User: How does a small helical binder grip a surface crowded with charged side chains, where nonpolar footholds are scarce? The target is S-adenosylmethionine tRNA ribosyltransferase from Mycobacteriaceae, possibly just one domain of it.

Target sequence: MRQRLESSIQALAEHRGPKSSICPSDAARAIGGDNWRELMDDAREAARRLARSGDAEITQRGDVVDPDGEWTGPIRIRRARP

Starting minibinder, 73 residues: SNEELERIIAEAESLAKRAMAHMSSSEEYYAEVERIVASLKKRFGLSEKQAKAVKYALWDVVADIEEKERQAQ

Co-folded model of the target and the binder:
């Protein structure tokens, strides 16, 4: 499940391009269908893993946050900038 | 049921969008999320898991609003 969520996040973020972003629920819905809400913790954790590896950026209010940080709340996920 | 929770989430999203149209700061948005989640949890007797699902959905609404505000500047 985790790898599928990571792949979904990467694919969705790549499709949107570097100036656009996605929400964790976009990936959770793509993988889980009607059970998407049960995947939200996993989707947010998958975003952290991608950001640690440099494959994505997590933002809050437009600012890139540390994937290992103690932040909570609303986030967006976008393709990593070259 | 999943269908009932989806309707509750849709109501939560609608409430949030209407209320947040009159707000302009992340602090206000975050506080409104907590108010809506608490209200719906009590009104519909939501479990902690269900309330968390509502909260996650509303967090995505806030993130979308904030993104659109930045793009409009």
């Amino acid at each position: 499940m985790r790898q599928r969520l990571e792949s979904s996040i990467q694919a969705l973020a790549e499709h949107r391009g570097p100036k656009s972003s996605i929400c964790p629920s976009d990936a959770a819905r793509a993988i889980g269908g009607d059970n998407w809400r049960e995947l939200m913790d996993d989707a947010r954790e998958a975003a952290r893993r991608l950001a640690r590896s440099g494959d994505a950026e997590i933002t809050q209010r437009g600012d890139v946050v540390d994937p290992d940080g103690e932040w909570t709340g609303p986030i967006r996920i976008r393709r990593a900038r070259p | 049921s999943n269908e009932e929770l989806e309707r509750i989430i849709a109501e939560a999203e609608s409430l949030a969008k209407r209320a947040m149209a009159h707000m302009s700061s992340s602090e206000e948005y975050y506080a409104e999320v907590e108010r809506i989640v608490a209200s719906l949890k009590k009104r519909f007797g939501l479990s902690e898991k269900q309330a968390k699902a509502v909260k996650y959905a509303l967090w995505d609404v806030v993130a979308d609003i904030e993104e659109k505000e930045r793009q409009a500047q």

Expert: It can pair opposite charges and pack against the carbon portions of side chains, including arginines. This binder mainly uses helix 3, laying Tyr56 against target Met40 and Trp59 against target Pro74, with polar contacts on either side. All structures and binding outcomes here are computed rather than measured. Each variant is compared with the working design, the best binder so far.

User: Would Tyr56→Val with Trp59→Tyr change predicted binding?

Expert: Yes, it is predicted to become far weaker. The original tyrosine lies against target Met40, Asp41 and Arg44, hydrogen-bonding to Asp41, while the tryptophan covers target Arg44, Gly73 and Pro74. The variant cannot be placed reliably. Shrinking both side chains probably removes too much packing surface, though their effects cannot be separated.

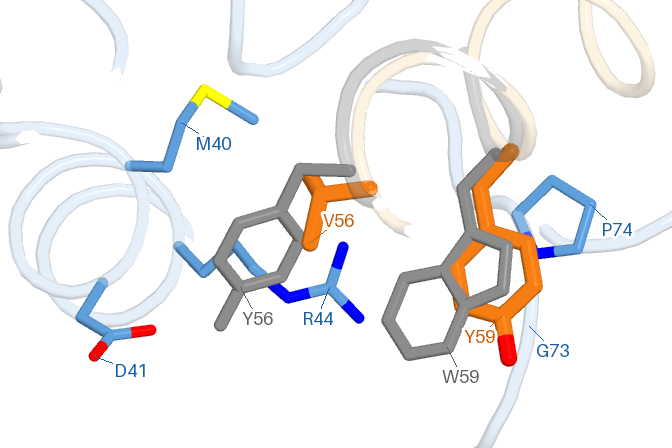
Tyr56→Val and Trp59→Tyr, old side chains gray and new ones orange, with target Met40, Asp41, Arg44, Gly73 and Pro74 in blue. In every panel, a dashed line is a polar contact in that particular model; the text follows the consensus of the predictions, so the two can differ.

User: Would Asp64→Pro with Glu67→Asp make binding worse or better?

Expert: Worse, by prediction. Binder position 64 loses its salt bridge to target Arg76, although position 67 goes from packing against that arginine to bridging with it. Some helix 1 contacts also disappear. Proline, lacking a backbone NH, may distort helix 3.

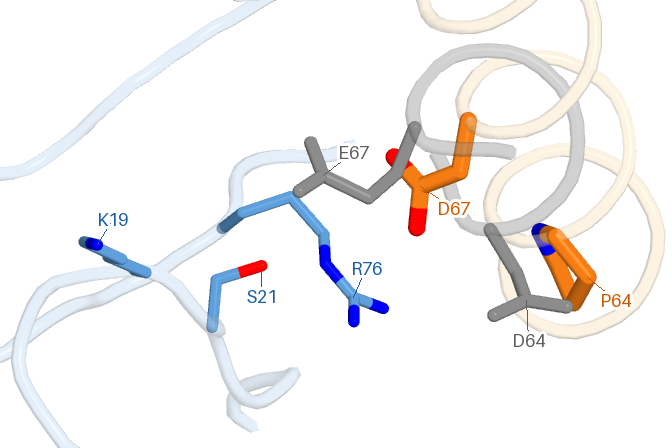
Asp64→Pro and Glu67→Asp with target Lys19, Ser21 and Arg76.

User: Is Asp60→Glu with Arg70→Glu predicted to strengthen or weaken binding?

Expert: Neither; predicted binding stays about the same. On helix 3, the longer Glu60 keeps a hydrogen bond to target Ser25, adding a salt bridge to target Arg29 and packing against Trp36. Binder position 70 lets go of target Gly62, and other contacts fade, so gains and losses may cancel.

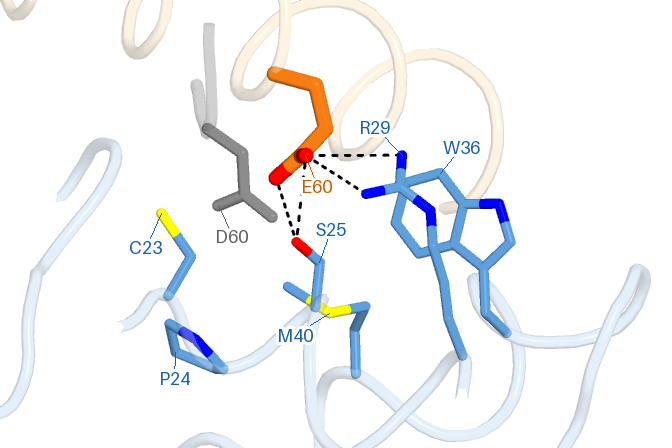
Asp60→Glu with target Cys23, Ser25, Arg29 and Trp36.

User: Would Leu5→Tyr make any difference?

Expert: Essentially none is predicted. The helix 1 leucine rests against target Arg37, whereas tyrosine finds no lasting partner, suggesting that this contact is dispensable.

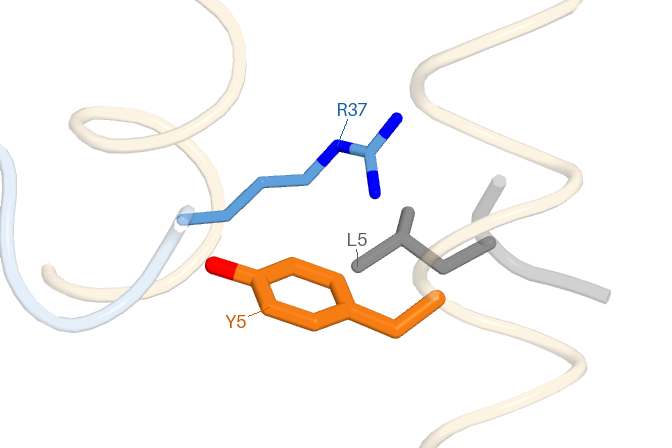
Leu5→Tyr beside target Arg37.

User: Hypothetically, is binding better or worse with Glu13→Asp?

Expert: Neither, in the prediction. This helix 1 glutamate only grazes target Arg29, so there is probably little to lose when the shorter aspartate falls out of contact. Binder Asn2 also loses its hydrogen bond to target Asn35 without evident cost.

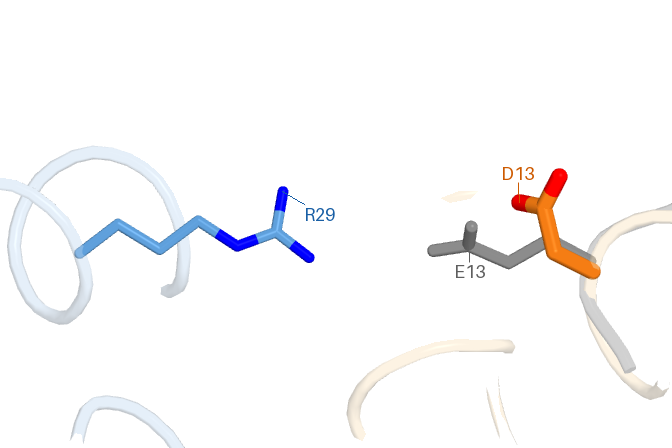
Glu13→Asp beside target Arg29.

User: Is Ser26→Ala expected to tighten or loosen binding?

Expert: Predicted binding holds about level. The helix 2 serine hardly meets target Arg61. Alanine packs against it, but binder Tyr30 loses its hydrogen bond to the same arginine, possibly an even trade.

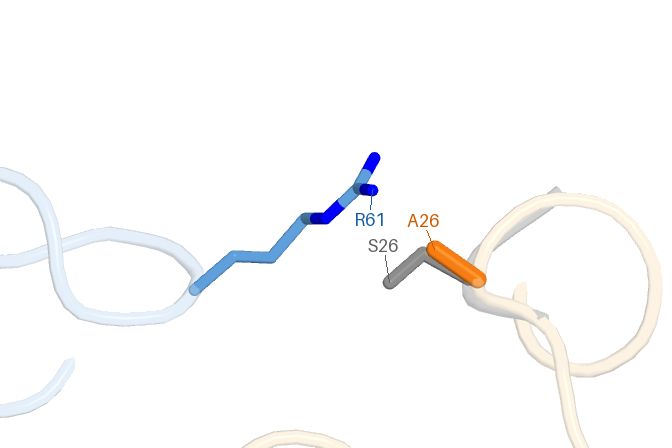
Ser26→Ala beside target Arg61.

User: Would Trp59→Val with Glu67→Asp bind differently from the working design?

Expert: Yes, predicted binding is much weaker. The original residues pack against target Arg44, Gly73, Pro74 and Arg76, and the variant has no dependable bound arrangement. Valine is small and a poor helix former, making it a plausible cause, though the aspartate may contribute.

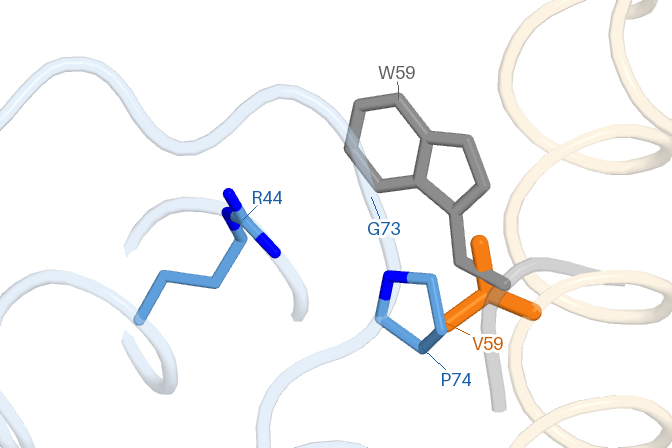
Trp59→Val with target Arg44, Gly73 and Pro74.

User: Would Ser26→Gln with Trp59→Gln help or hurt?

Expert: It hurts predicted binding, and the binder's placement is too uncertain to assign new contacts. The serine only brushes target Arg61, so suspicion falls on replacing the broad ring over target Pro74 with a flexible polar chain. Neither substitution is tested alone, however.

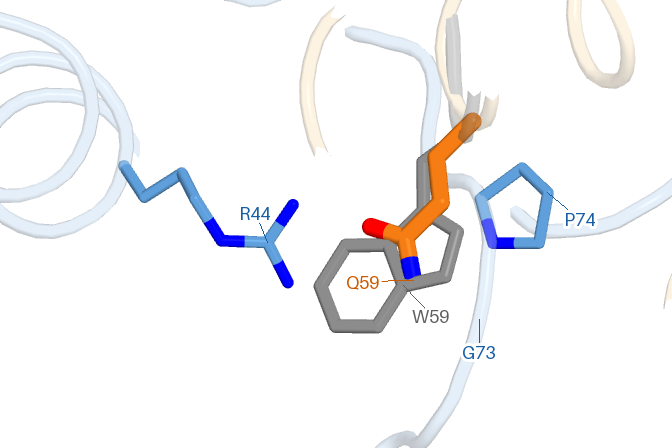
Trp59→Gln with target Arg44, Gly73 and Pro74.

User: Is Glu13→Tyr with Lys49→Arg predicted to strengthen or weaken binding?

Expert: Neither. Tyrosine turns a glancing contact with target Arg29 into a hydrogen bond, while arginine on helix 3 preserves the lysine's salt bridge to target Glu38. Loss of the bond between binder Asn2 and target Asn35 may offset any gain.

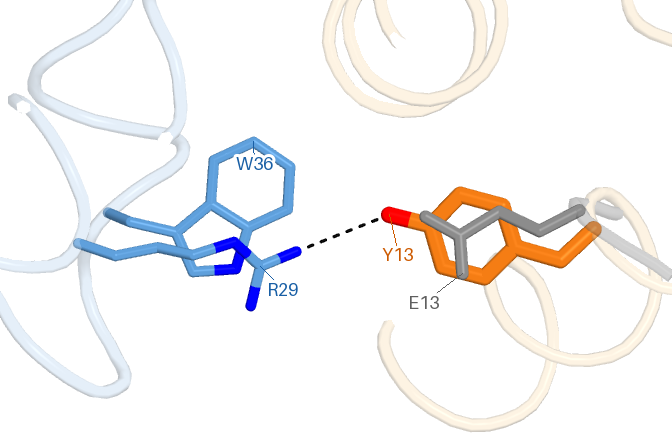
Glu13→Tyr with target Arg29 and Trp36.

User: Would Glu6→Trp alter binding?

Expert: Yes, it is predicted to weaken. The helix 1 glutamate sits at the fringe of target Asp34 and Arg37, and tryptophan packs against that arginine. The added contact does not explain the decline, though removing a negative charge near an arginine might.

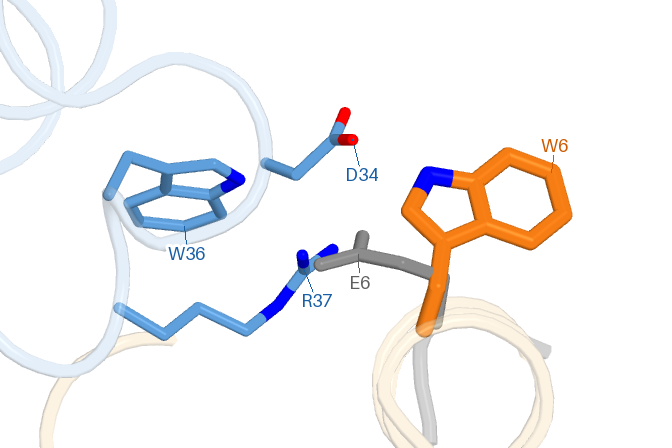
Glu6→Trp with target Asp34, Trp36 and Arg37.

User: Would Asp60→Glu with Ala63→Leu make a worse binder or a better one?

Expert: A better one, by prediction, and it becomes the working design. Glu60 again keeps a hydrogen bond to target Ser25 while reaching Arg29 and Trp36. One helical turn along, leucine retains alanine's contacts with target Pro74 and Arg76 and adds Cys23. Binder Tyr56 also gains contact with target Trp36. This variant alone cannot apportion the credit.

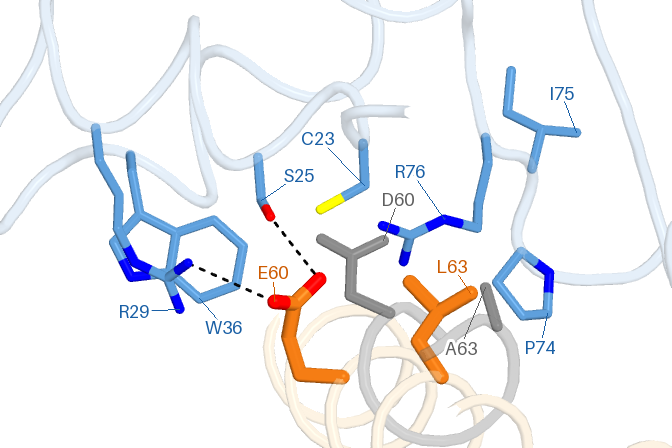
Asp60→Glu and Ala63→Leu with target Cys23, Ser25, Arg29, Trp36, Pro74 and Arg76.

User: Is Glu60→Arg expected to strengthen or weaken binding?

Expert: It is expected to weaken it greatly. Arginine still hydrogen-bonds to target Ser25 and even pairs with target Asp26, but it puts a positive charge beside target Arg29, the glutamate's salt-bridge partner. Repulsion probably outweighs the new pairing. Binder Val62 also comes away from target Pro74.

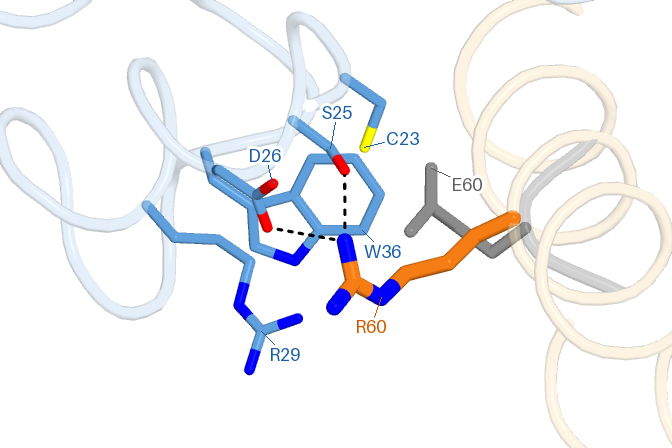
Glu60→Arg with target Ser25, Asp26, Arg29 and Trp36.

User: Would Glu60→Asp leave binding any different?

Expert: Yes, modelled binding is weaker. Aspartate keeps the hydrogen bond to target Ser25 and the salt bridge to Arg29, but loses the packing against target Trp36. With charge unchanged, glutamate's extra methylene appears to matter.

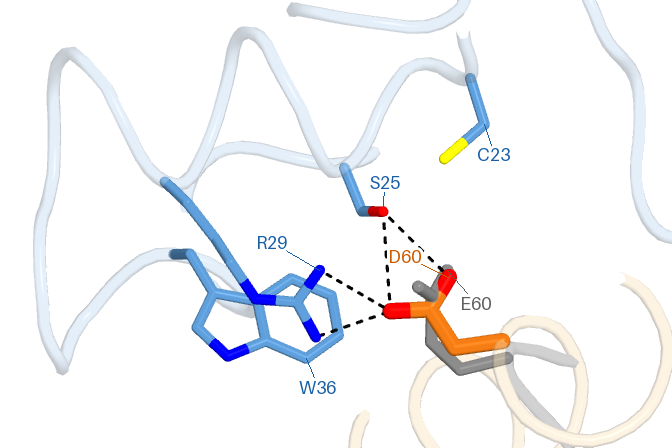
Glu60→Asp with target Cys23, Ser25, Arg29 and Trp36.

User: Hypothetically, would Lys17→Arg with Ala53→Asp worsen or improve binding?

Expert: It improves predicted binding, and both substitutions join the working design. The contacts offer no clear reason. Position 17 on helix 1 has no persistent target contact before or after. On helix 3, aspartate rests against target Arg37 as alanine does, and sits near the like-charged target Glu38.

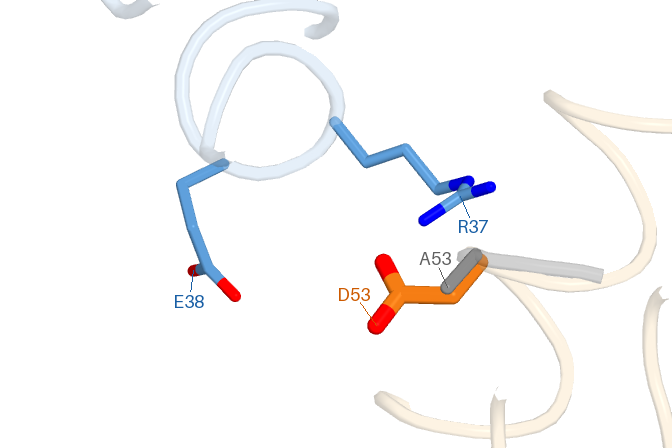
Ala53→Asp with target Arg37 and Glu38.

User: Is Leu63→Gly predicted to raise or lower affinity?

Expert: Predicted affinity falls sharply. Leucine touches target Cys23, Pro74 and Arg76, with a backbone hydrogen bond to the last, whereas glycine merely skims the proline. Binder Tyr30 also loses packing. Having no side chain may both leave a gap and loosen helix 3.

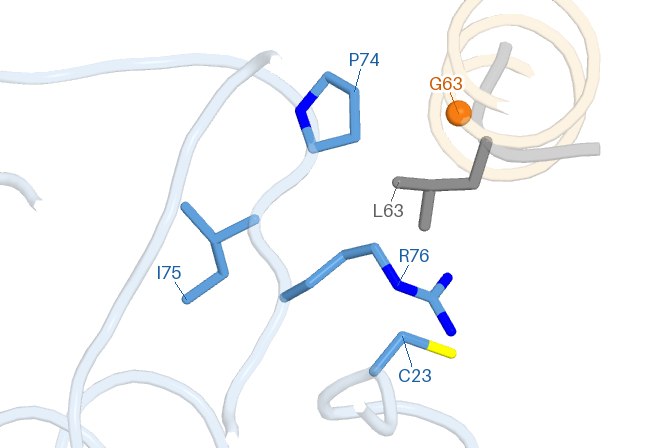
Leu63→Gly with target Cys23, Pro74, Ile75 and Arg76.

User: Would Glu27→Leu change binding?

Expert: No, the prediction is essentially unchanged. Either side chain on helix 2 scarcely reaches target Arg61, which probably leaves its chemistry little influence.

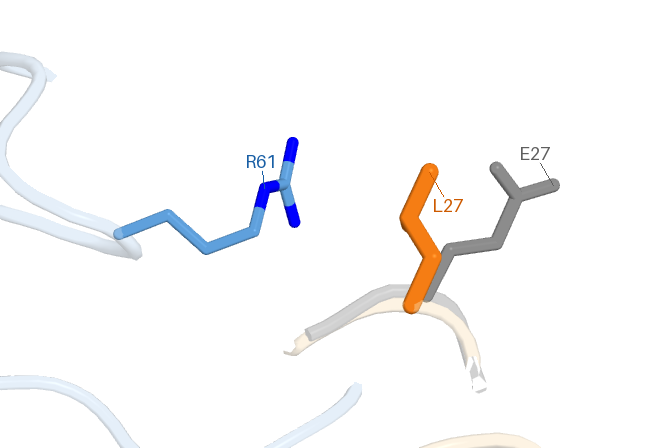
Glu27→Leu beside target Arg61.

User: Would Leu63→Ala be worse for binding or better?

Expert: Better in the prediction, so alanine returns to the working design. Of leucine's partners it keeps only target Arg76, but contacts appear elsewhere: binder Ile9 packs against target Arg37, binder Tyr56 packs against target Asp41, and binder Tyr30 hydrogen-bonds to target Arg61. A methyl group may let the binder settle differently while giving the helix support that glycine lacks. The earlier paired gain may therefore owe more to Glu60, although the surrounding sequence now differs.

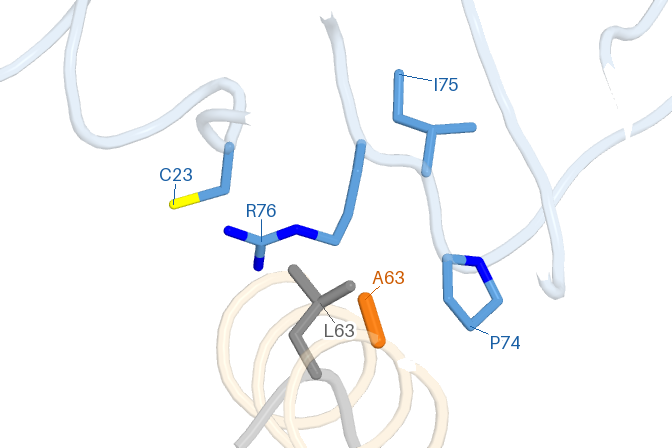
Leu63→Ala with target Cys23, Pro74, Ile75 and Arg76.

User: Is Glu6→Tyr with Tyr56→Arg predicted to strengthen or weaken binding?

Expert: It is predicted to weaken it severely. In the working design, binder Glu6 forms a salt bridge with target Arg37, and binder Tyr56 lies across target Met40, Asp41 and Arg44, hydrogen-bonding to the aspartate. No trustworthy complex emerges for the variant. Arginine would replace a flat ring with a positive charge near target Arg44, and tyrosine at position 6 cannot form a salt bridge, so either substitution could be responsible.

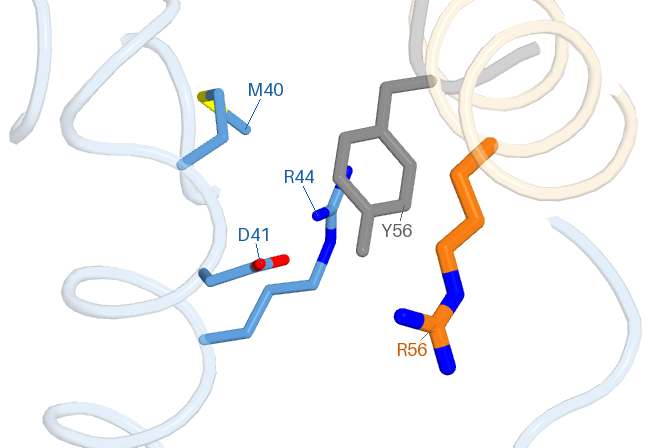
Tyr56→Arg with target Met40, Asp41 and Arg44.

User: Would Tyr30→Met bind any differently from the working design?

Expert: Yes, more strongly by prediction, and the substitution is kept. The helix 2 tyrosine hydrogen-bonds to target Arg61 and leans on target Pro74, while methionine retains only the proline contact. Its flexible nonpolar chain may fit that ring better, though the contacts alone do not establish this.

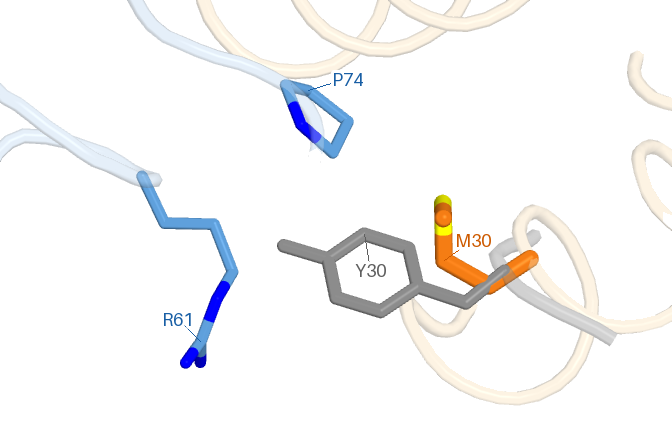
Tyr30→Met with target Arg61 and Pro74.

User: Which design is best overall?

Expert: The one carrying Lys17→Arg, Tyr30→Met, Ala53→Asp and Asp60→Glu, with position 63 back at its original alanine. It is predicted to bind far better than the starting design, and its interface is modelled with confidence.

Final sequence: SNEELERIIAEAESLARRAMAHMSSSEEYMAEVERIVASLKKRFGLSEKQAKDVKYALWEVVADIEEKERQAQ

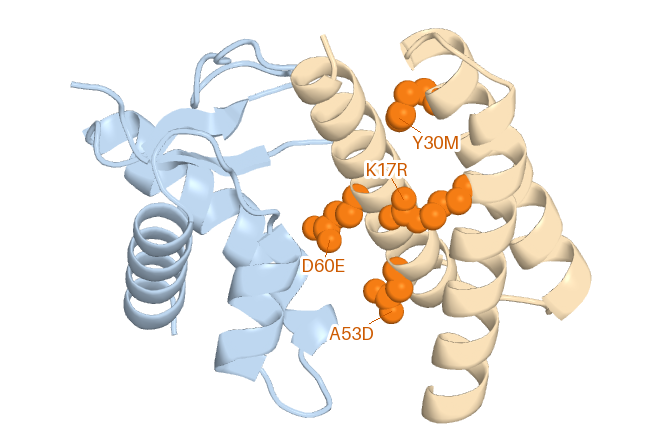
The whole final complex, target pale blue and binder pale orange, with the side chains that differ from the start as orange spheres.

User: What does this target want from a binder?

Expert: The predictions favor two large aromatic side chains on helix 3: Tyr56 against target Met40, Asp41 and Arg44, and Trp59 over target Arg44, Gly73 and Pro74. Every variant replacing either fares worse, though each carries a second substitution. At binder position 60, beside target Ser25 and near Arg29, they favor glutamate over the shorter aspartate and strongly over arginine. Position 63 does best with alanine in the later background, and position 30 with methionine against target Pro74. Binder Glu6, paired with target Arg37, appears worth keeping, and Arg17 with Asp53 helps as a pair for unclear reasons.

The substitutions tried at binder positions 5, 13, 27 and 49 make little predicted difference. The predictions argue against losing the central aromatic rings, placing a positive charge at position 60, swapping Glu6 for a bulky ring, and putting glycine or proline into the binding stretch of helix 3.